# Substitutions in a nanobody against 6-carboxy-5,6,7,8-tetrahydropterin synthase

The surface covered by this nanobody (VHH) lay along one helix of bacterial 6-carboxy-5,6,7,8-tetrahydropterin synthase, extending to the loop after it and a segment near the C terminus. It presented a mixture of charged and hydrophobic side chains.

Target sequence: MSSVFEIYVQTHFSAAHALNGYPGDCARVHGHNWIIDVFVRCRKLDDIGIGIDFRDIKKSVKNVLKGLDHFNLNDLPVFQDMNPTSENIARFLYRELSLQLNSDTATVSKVKVSETPGAGAFYWEEDI

Starting nanobody: QVQLQESGGGLVQAGGSLRLSCTTSGFTFFYTLSSWFRQAPGEEREFVGEIETFDGKTRYADSVKGRFTISRDNAKNTFYLQMNSLKTEDTAVYYCARLTSLLGDRDSPDWYGPWGQGTQVTVSS

Each trial was compared with the baseline, the best design up to that point. All structures and outcomes were predicted by a model, and none was tested experimentally. Numbering is sequential along each chain and follows no antibody scheme.

## Trial 1: Phe29 to Ile and Leu103 to Asp

Binder Phe29, in CDR1, had no steady target contact, while Leu103, in CDR3, rested against target Phe92. Predicted binding was weaker with the two substitutions, and the variant could not be placed reliably. Putting a carboxylate against an aromatic ring was a plausible cost, although the effects were not separated.

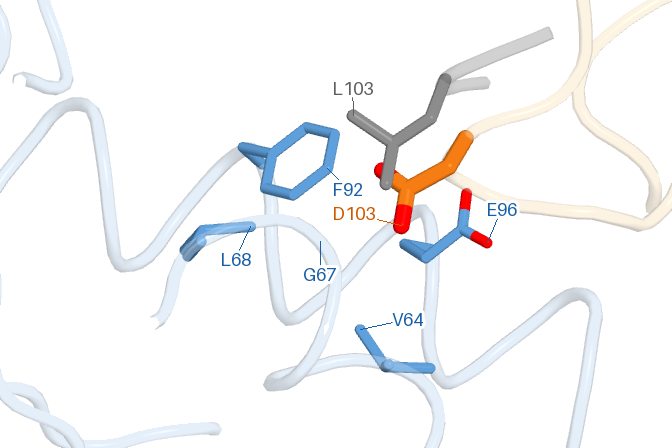
Leu103 to Asp, laid onto the baseline pose near target Phe92 and Glu96, with the old side chain gray, the new one orange and target residues blue. Dashes in these pictures mark polar contacts in a single prediction; a bond that most other predictions lack is treated as absent in the text.

## Trial 2: Thr100 to Arg

Thr100, in CDR3, formed a backbone hydrogen bond with target Gln100. Arginine left predicted binding about the same, and the baseline was retained. The bond persisted, consistent with a main-chain interaction that depended little on the side chain.

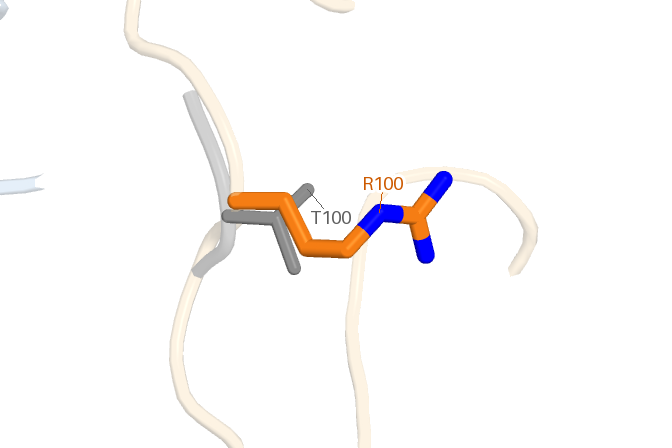
Thr100 to Arg, with no target residue close enough to be drawn.

## Trial 3: Arg98 to Tyr

Arg98, at the base of CDR3, only grazed target Leu99. Tyrosine was computed to be unfavorable and gave no dependable binding geometry. So slight a contact did not explain the loss; the flexible, charged arginine may have supported the loop in a way that a ring could not.

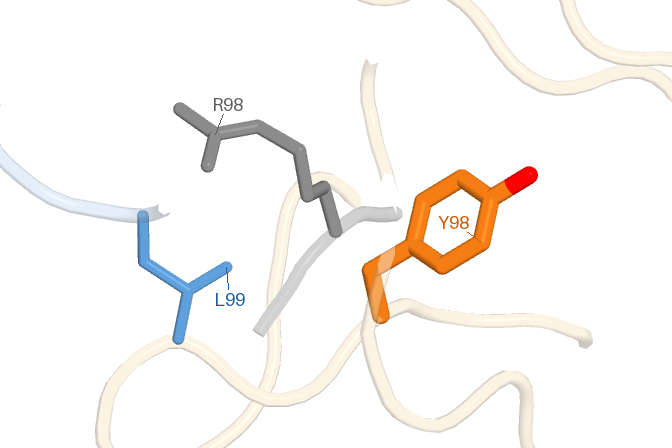
Arg98 to Tyr beside target Leu99.

## Trial 4: Glu52 to Gln

Glu52, in CDR2, lay just within reach of target Arg95. The glutamine variant was less likely to bind, by the model, and its position was uncertain. Glutamine preserves the size of glutamate but lacks its charge, suggesting that attraction to target Arg95 mattered.

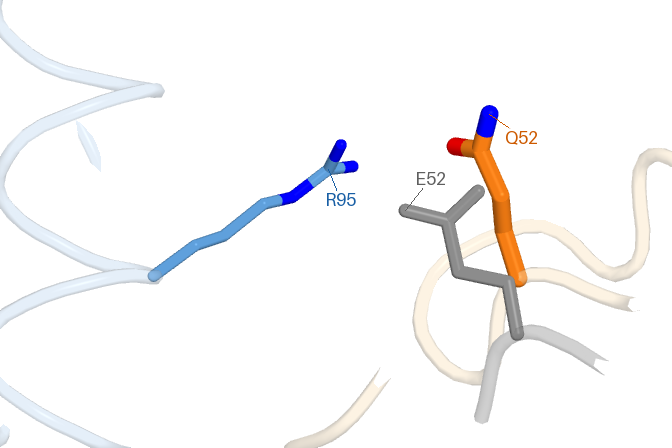
Glu52 to Gln beside target Arg95.

## Trial 5: Arg98 to Trp

Tryptophan next replaced binder Arg98, which made marginal contact with target Leu99. The result was a predicted loss, without a well-defined complex. Both aromatic replacements thus pointed to a need for the charge or shape of arginine.

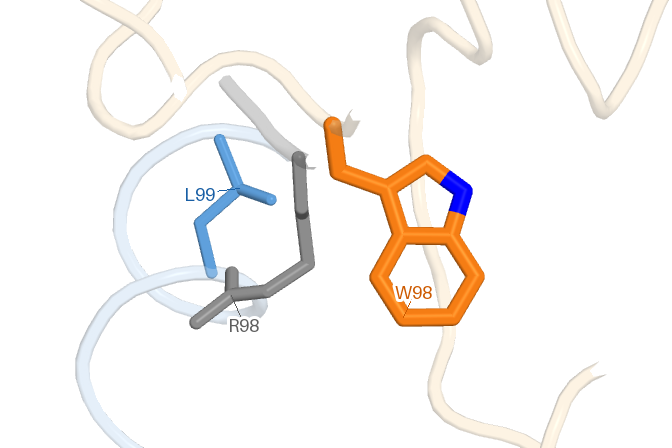
Arg98 to Trp beside target Leu99.

## Trial 6: Phe54 to Gly and Thr100 to Arg

Phe54, in CDR2, lay against target Arg95 and Glu125, and binder Thr100 made its backbone bond to target Gln100. The pair was computed to be favorable and became the baseline.

Gly54 scarcely reached the ring's former partners, and Arg100 kept the backbone bond. Binder Glu52 gained a salt bridge with target Arg95, binder Tyr31 exchanged contact with target Asn102 for Arg95, and binder Phe30 met target Thr107. Because Arg100 alone had been neutral, glycine was the likelier cause, perhaps by making room for its neighbors around target Arg95.

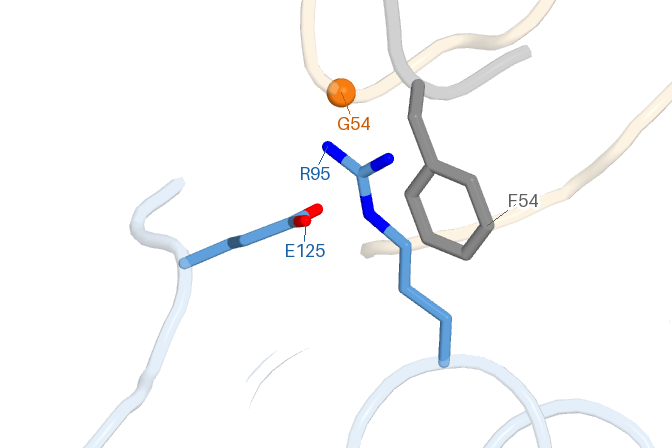
Phe54 to Gly near target Arg95 and Glu125.

## Trial 7: Leu99 to Pro and Leu102 to Pro

In CDR3, binder Leu99 lightly touched the target's own Leu99. Binder Leu102 nestled among target Phe92, Arg95, Glu96 and Leu99, with a backbone hydrogen bond to Glu96. The prolines produced a large predicted loss, leaving no credible pose. Proline lacks an amide hydrogen and restricts the main chain, so the pair may have broken that bond and distorted the loop.

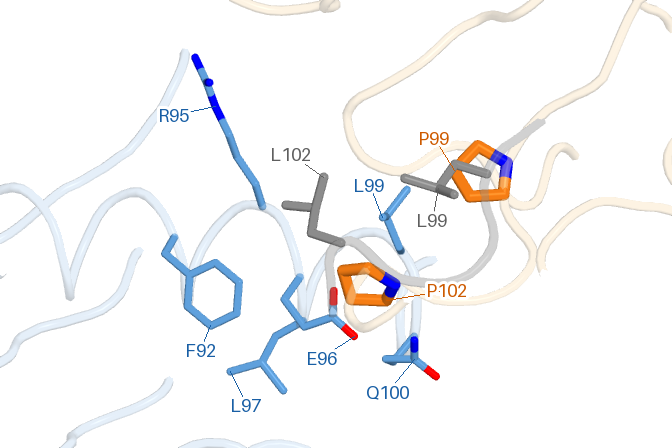
Binder Leu99 to Pro and Leu102 to Pro, laid onto the baseline pose near target Phe92, Arg95, Glu96 and Leu99.

## Trial 8: Phe27 to Asn

Phe27, in CDR1, leaned on Ser103 and Asp104 in a target loop. Predicted binding was essentially unchanged with asparagine, which was not adopted. Asn27 kept only the contact with target Asp104, suggesting that the ring contributed little at this polar edge.

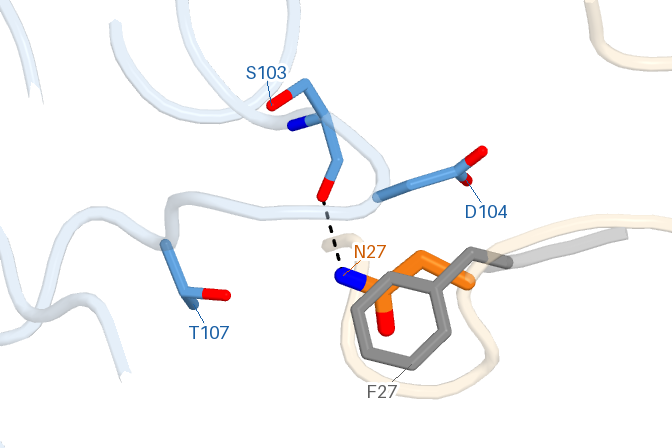
Phe27 to Asn near target Ser103, Asp104 and Thr107.

## Trial 9: Phe29 to Leu and Gly54 to His

Binder Phe29 now brushed target Asn102, and binder Gly54 made faint contact with target Arg95 and Glu125. The variant was far less likely to bind, by the model, and its contacts could not be assigned. Histidine may have crowded the space opened by glycine, although Leu29 could also have disturbed CDR1.

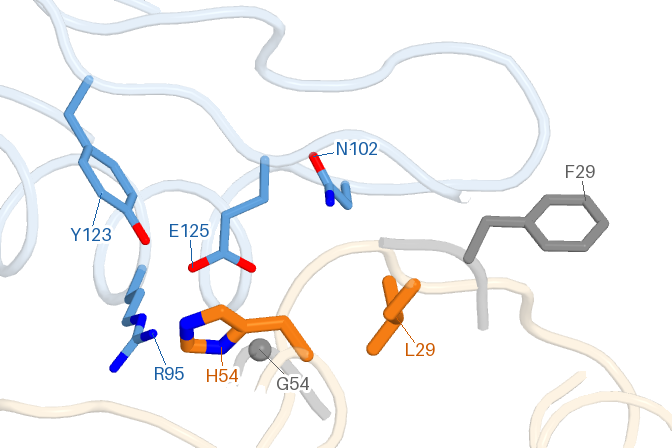
Phe29 to Leu and Gly54 to His, laid onto the baseline pose near target Arg95, Asn102 and Glu125.

## Trial 10: Thr32 to Ala and Gly54 to Tyr

Thr32, in CDR1, skimmed target Leu99, as binder Gly54 did target Arg95 and Glu125. These substitutions were expected to reduce affinity.

Ala32 had no steady contact, while Tyr54 pressed against target Arg95 and Glu125. Binder Phe27, Phe30 and Tyr31 lost their respective contacts with target Asp104, Thr107 and Arg95. A ring at position 54 may have displaced CDR1, in keeping with the phenylalanine and histidine results, but a cost from Ala32 was not excluded.

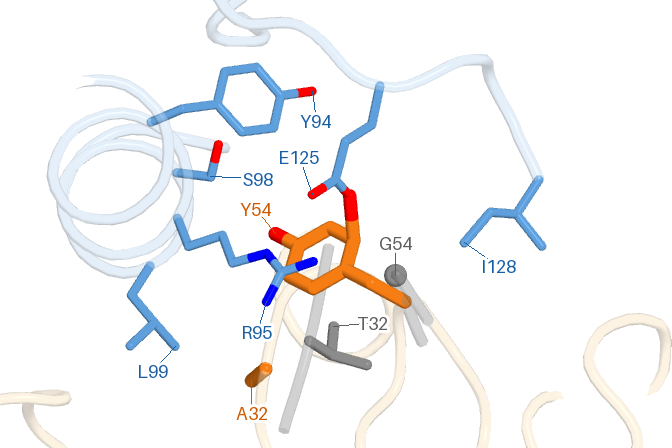
Thr32 to Ala and Gly54 to Tyr near target Arg95, Leu99 and Glu125.

## Trial 11: Phe27 to Tyr and Ser101 to Tyr

Binder Phe27 contacted target Ser103 and Asp104, while Ser101, in CDR3, hydrogen-bonded to target Glu96. Predicted binding was much weaker, and no reliable complex emerged. Since position 27 had tolerated asparagine, suspicion fell on Tyr101, whose hydroxyl sits much farther from the backbone than that of serine.

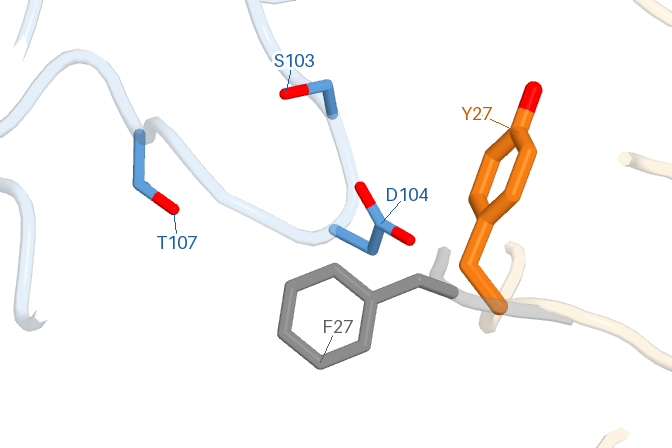
Phe27 to Tyr, laid onto the baseline pose near target Ser103, Asp104 and Thr107.

## Trial 12: Phe30 to Gly

Phe30, in CDR1, rested on Thr107 in a target strand. Glycine gave a predicted gain and was carried forward. Gly30 only grazed target Asn102 and Asp127, so direct contacts did not explain the improvement. Removing the ring, or freeing the backbone, may have let CDR1 settle more easily.

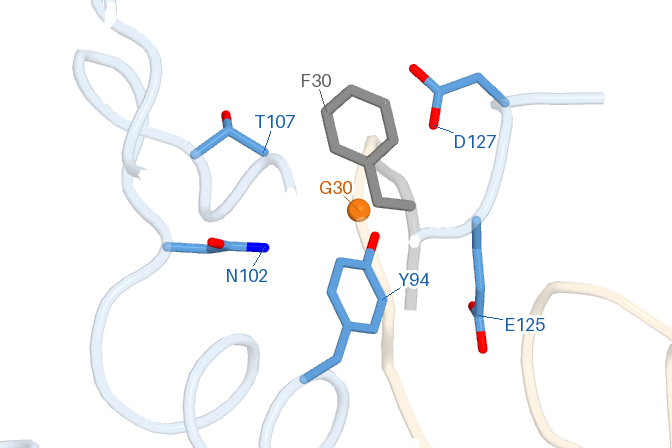
Phe30 to Gly near target Asn102, Thr107 and Asp127.

## Trial 13: Phe27 to Leu

In the new baseline, binder Phe27 lay across target Asn102, Ser103 and Asp104. Leucine was computed to be roughly neutral and was not kept. It still reached the first two residues, again suggesting that an aromatic ring was dispensable.

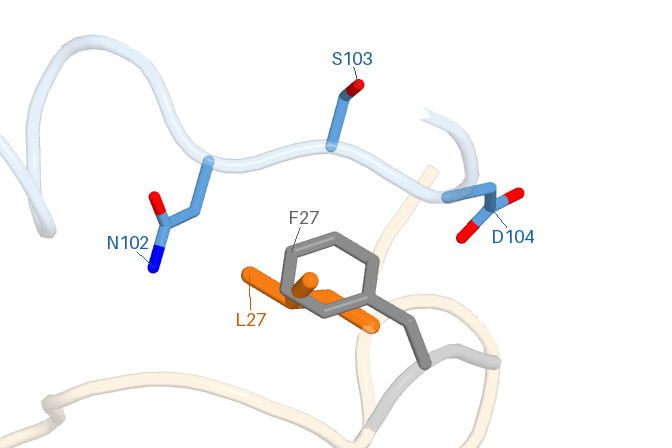
Phe27 to Leu near target Asn102, Ser103 and Asp104.

## Trial 14: Tyr31 to Trp and Ser101 to His

Tyr31, in CDR1, sat against target Arg95 and Leu99, and binder Ser101 bonded to target Glu96. The combination was computed to be strongly unfavorable, with no trustworthy placement. Both substitutions added bulk against the central helix, and either could have spoiled the fit.

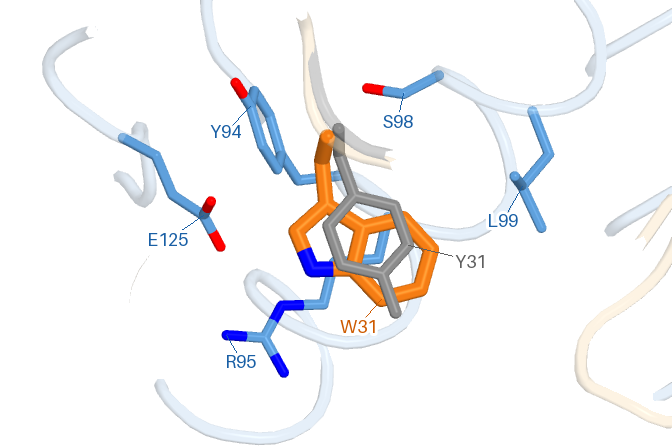
Tyr31 to Trp near target Arg95, Ser98 and Leu99.

## Trial 15: Phe27 to Thr

Threonine replaced binder Phe27 where it met target Asn102, Ser103 and Asp104. Expected affinity hardly changed, and the baseline stood. Thr27 retained only a glancing contact with target Asp104, further evidence that packing on this loop added little.

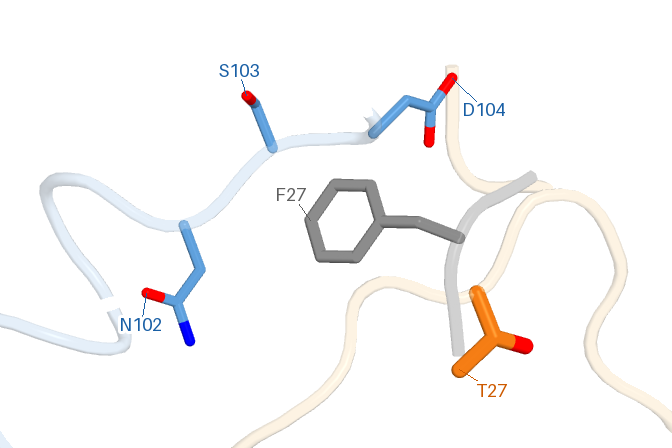
Phe27 to Thr near target Asn102, Ser103 and Asp104.

## Trial 16: Thr32 to Val and Asp55 to Glu

Binder Thr32 lightly touched target Leu99, whereas Asp55, in CDR2, had no consistent partner. The variant was about as likely to bind, by the model, and was not adopted. Val32 kept the light contact, and the longer Glu55 formed a salt bridge with target Arg91. The cost of desolvating and ordering those charged side chains may have offset their attraction.

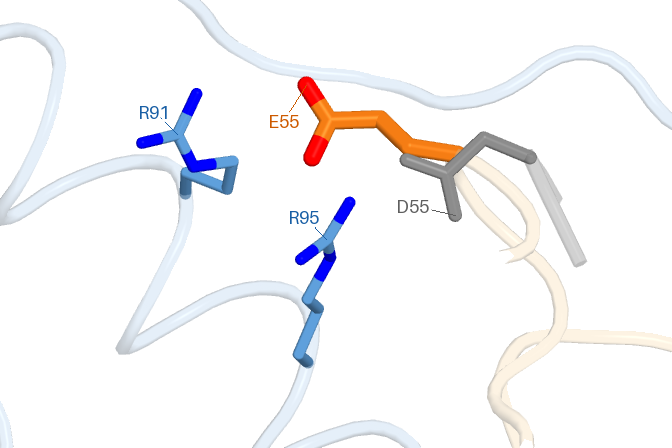
Asp55 to Glu near target Arg91 and Arg95.

## Trial 17: Phe27 to Ser and Ser101 to Glu

Binder Phe27 covered target Asn102 through Asp104, and binder Ser101 held its hydrogen bond to target Glu96. The substitutions were expected to reduce affinity sharply, and the binding geometry was unresolved. Glu101 probably set one negative charge against another. Every variant replacing Ser101 had fared badly, although none changed it alone.

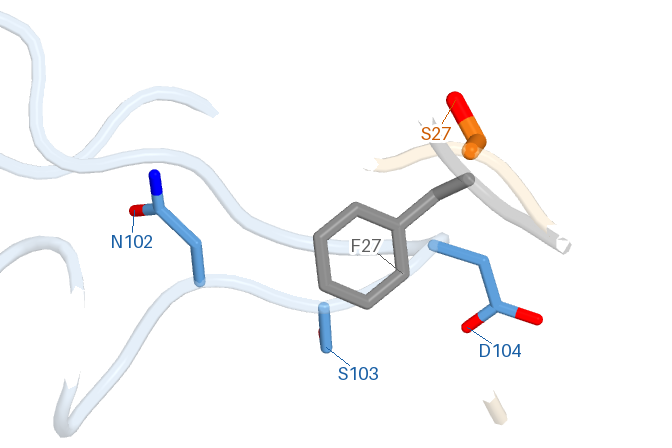
Phe27 to Ser, laid onto the baseline pose near target Asn102, Ser103 and Asp104.

## Trial 18: Ser34 to Met and Leu103 to Phe

Ser34, in CDR1, had no steady target contact, and binder Leu103 rested on target Phe92. Predicted binding was stronger, and both substitutions were kept.

Phe103 reached target Val64, Gly67, Leu68, Phe92 and Glu96. Binder Arg98 and Leu99 both settled against target Leu99, with Arg98 also hydrogen-bonding to its backbone, while binder Phe27 lost its packing against target Asn102 and Asp104. The larger ring probably filled a mostly hydrophobic patch between helices. Met34 also lacked a steady contact, but an indirect contribution remained possible.

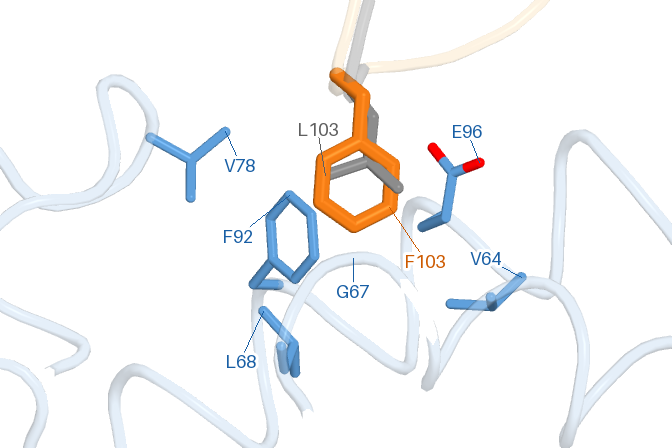
Leu103 to Phe near target Val64, Gly67, Leu68, Phe92 and Glu96.

## The design with Gly30, Met34, Gly54, Arg100 and Phe103

The best design combined Phe30 to Gly, Ser34 to Met, Phe54 to Gly, Thr100 to Arg and Leu103 to Phe. Its predicted binding was far stronger than that of the starting nanobody, and its interface was modelled with confidence.

Final nanobody: QVQLQESGGGLVQAGGSLRLSCTTSGFTFGYTLMSWFRQAPGEEREFVGEIETGDGKTRYADSVKGRFTISRDNAKNTFYLQMNSLKTEDTAVYYCARLRSLFGDRDSPDWYGPWGQGTQVTVSS

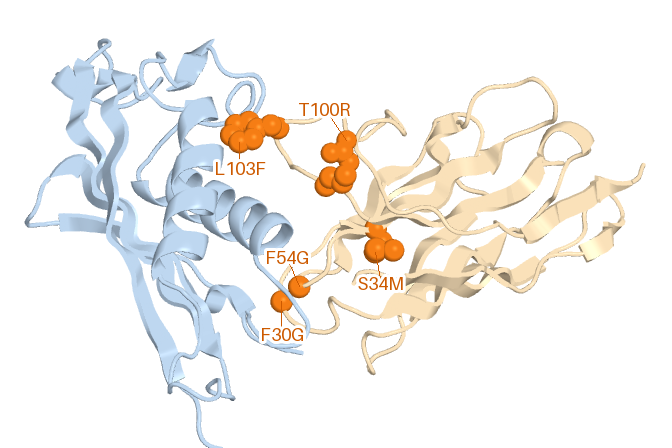
The whole final complex, with the target pale blue, the binder pale orange and side chains that differ from the start as orange spheres.

## What the predictions favored

The predictions favored a binder centered on the target helix bearing Phe92, Arg95, Glu96 and Leu99. CDR3 carried most of the interface, with arginine at position 98 and leucine at 99 against target Leu99, a small hydroxyl at 101 for target Glu96, leucine at 102 for both packing and a backbone bond, and a large hydrophobic ring at 103. Position 100 bonded through the backbone and accepted threonine or arginine. Around target Arg95, the preferred binder residues were an aromatic Tyr31 and a negatively charged Glu52, with glycine at 30 and 54. Binder position 27 tolerated asparagine, leucine and threonine.

The predictions argued against aromatic residues at binder position 98, neutralizing Glu52 and placing rings at 30 or 54. On the less direct evidence of paired substitutions, they also disfavored prolines at 99 and 102, a negative charge at 103, and bulky or acidic replacements for Ser101.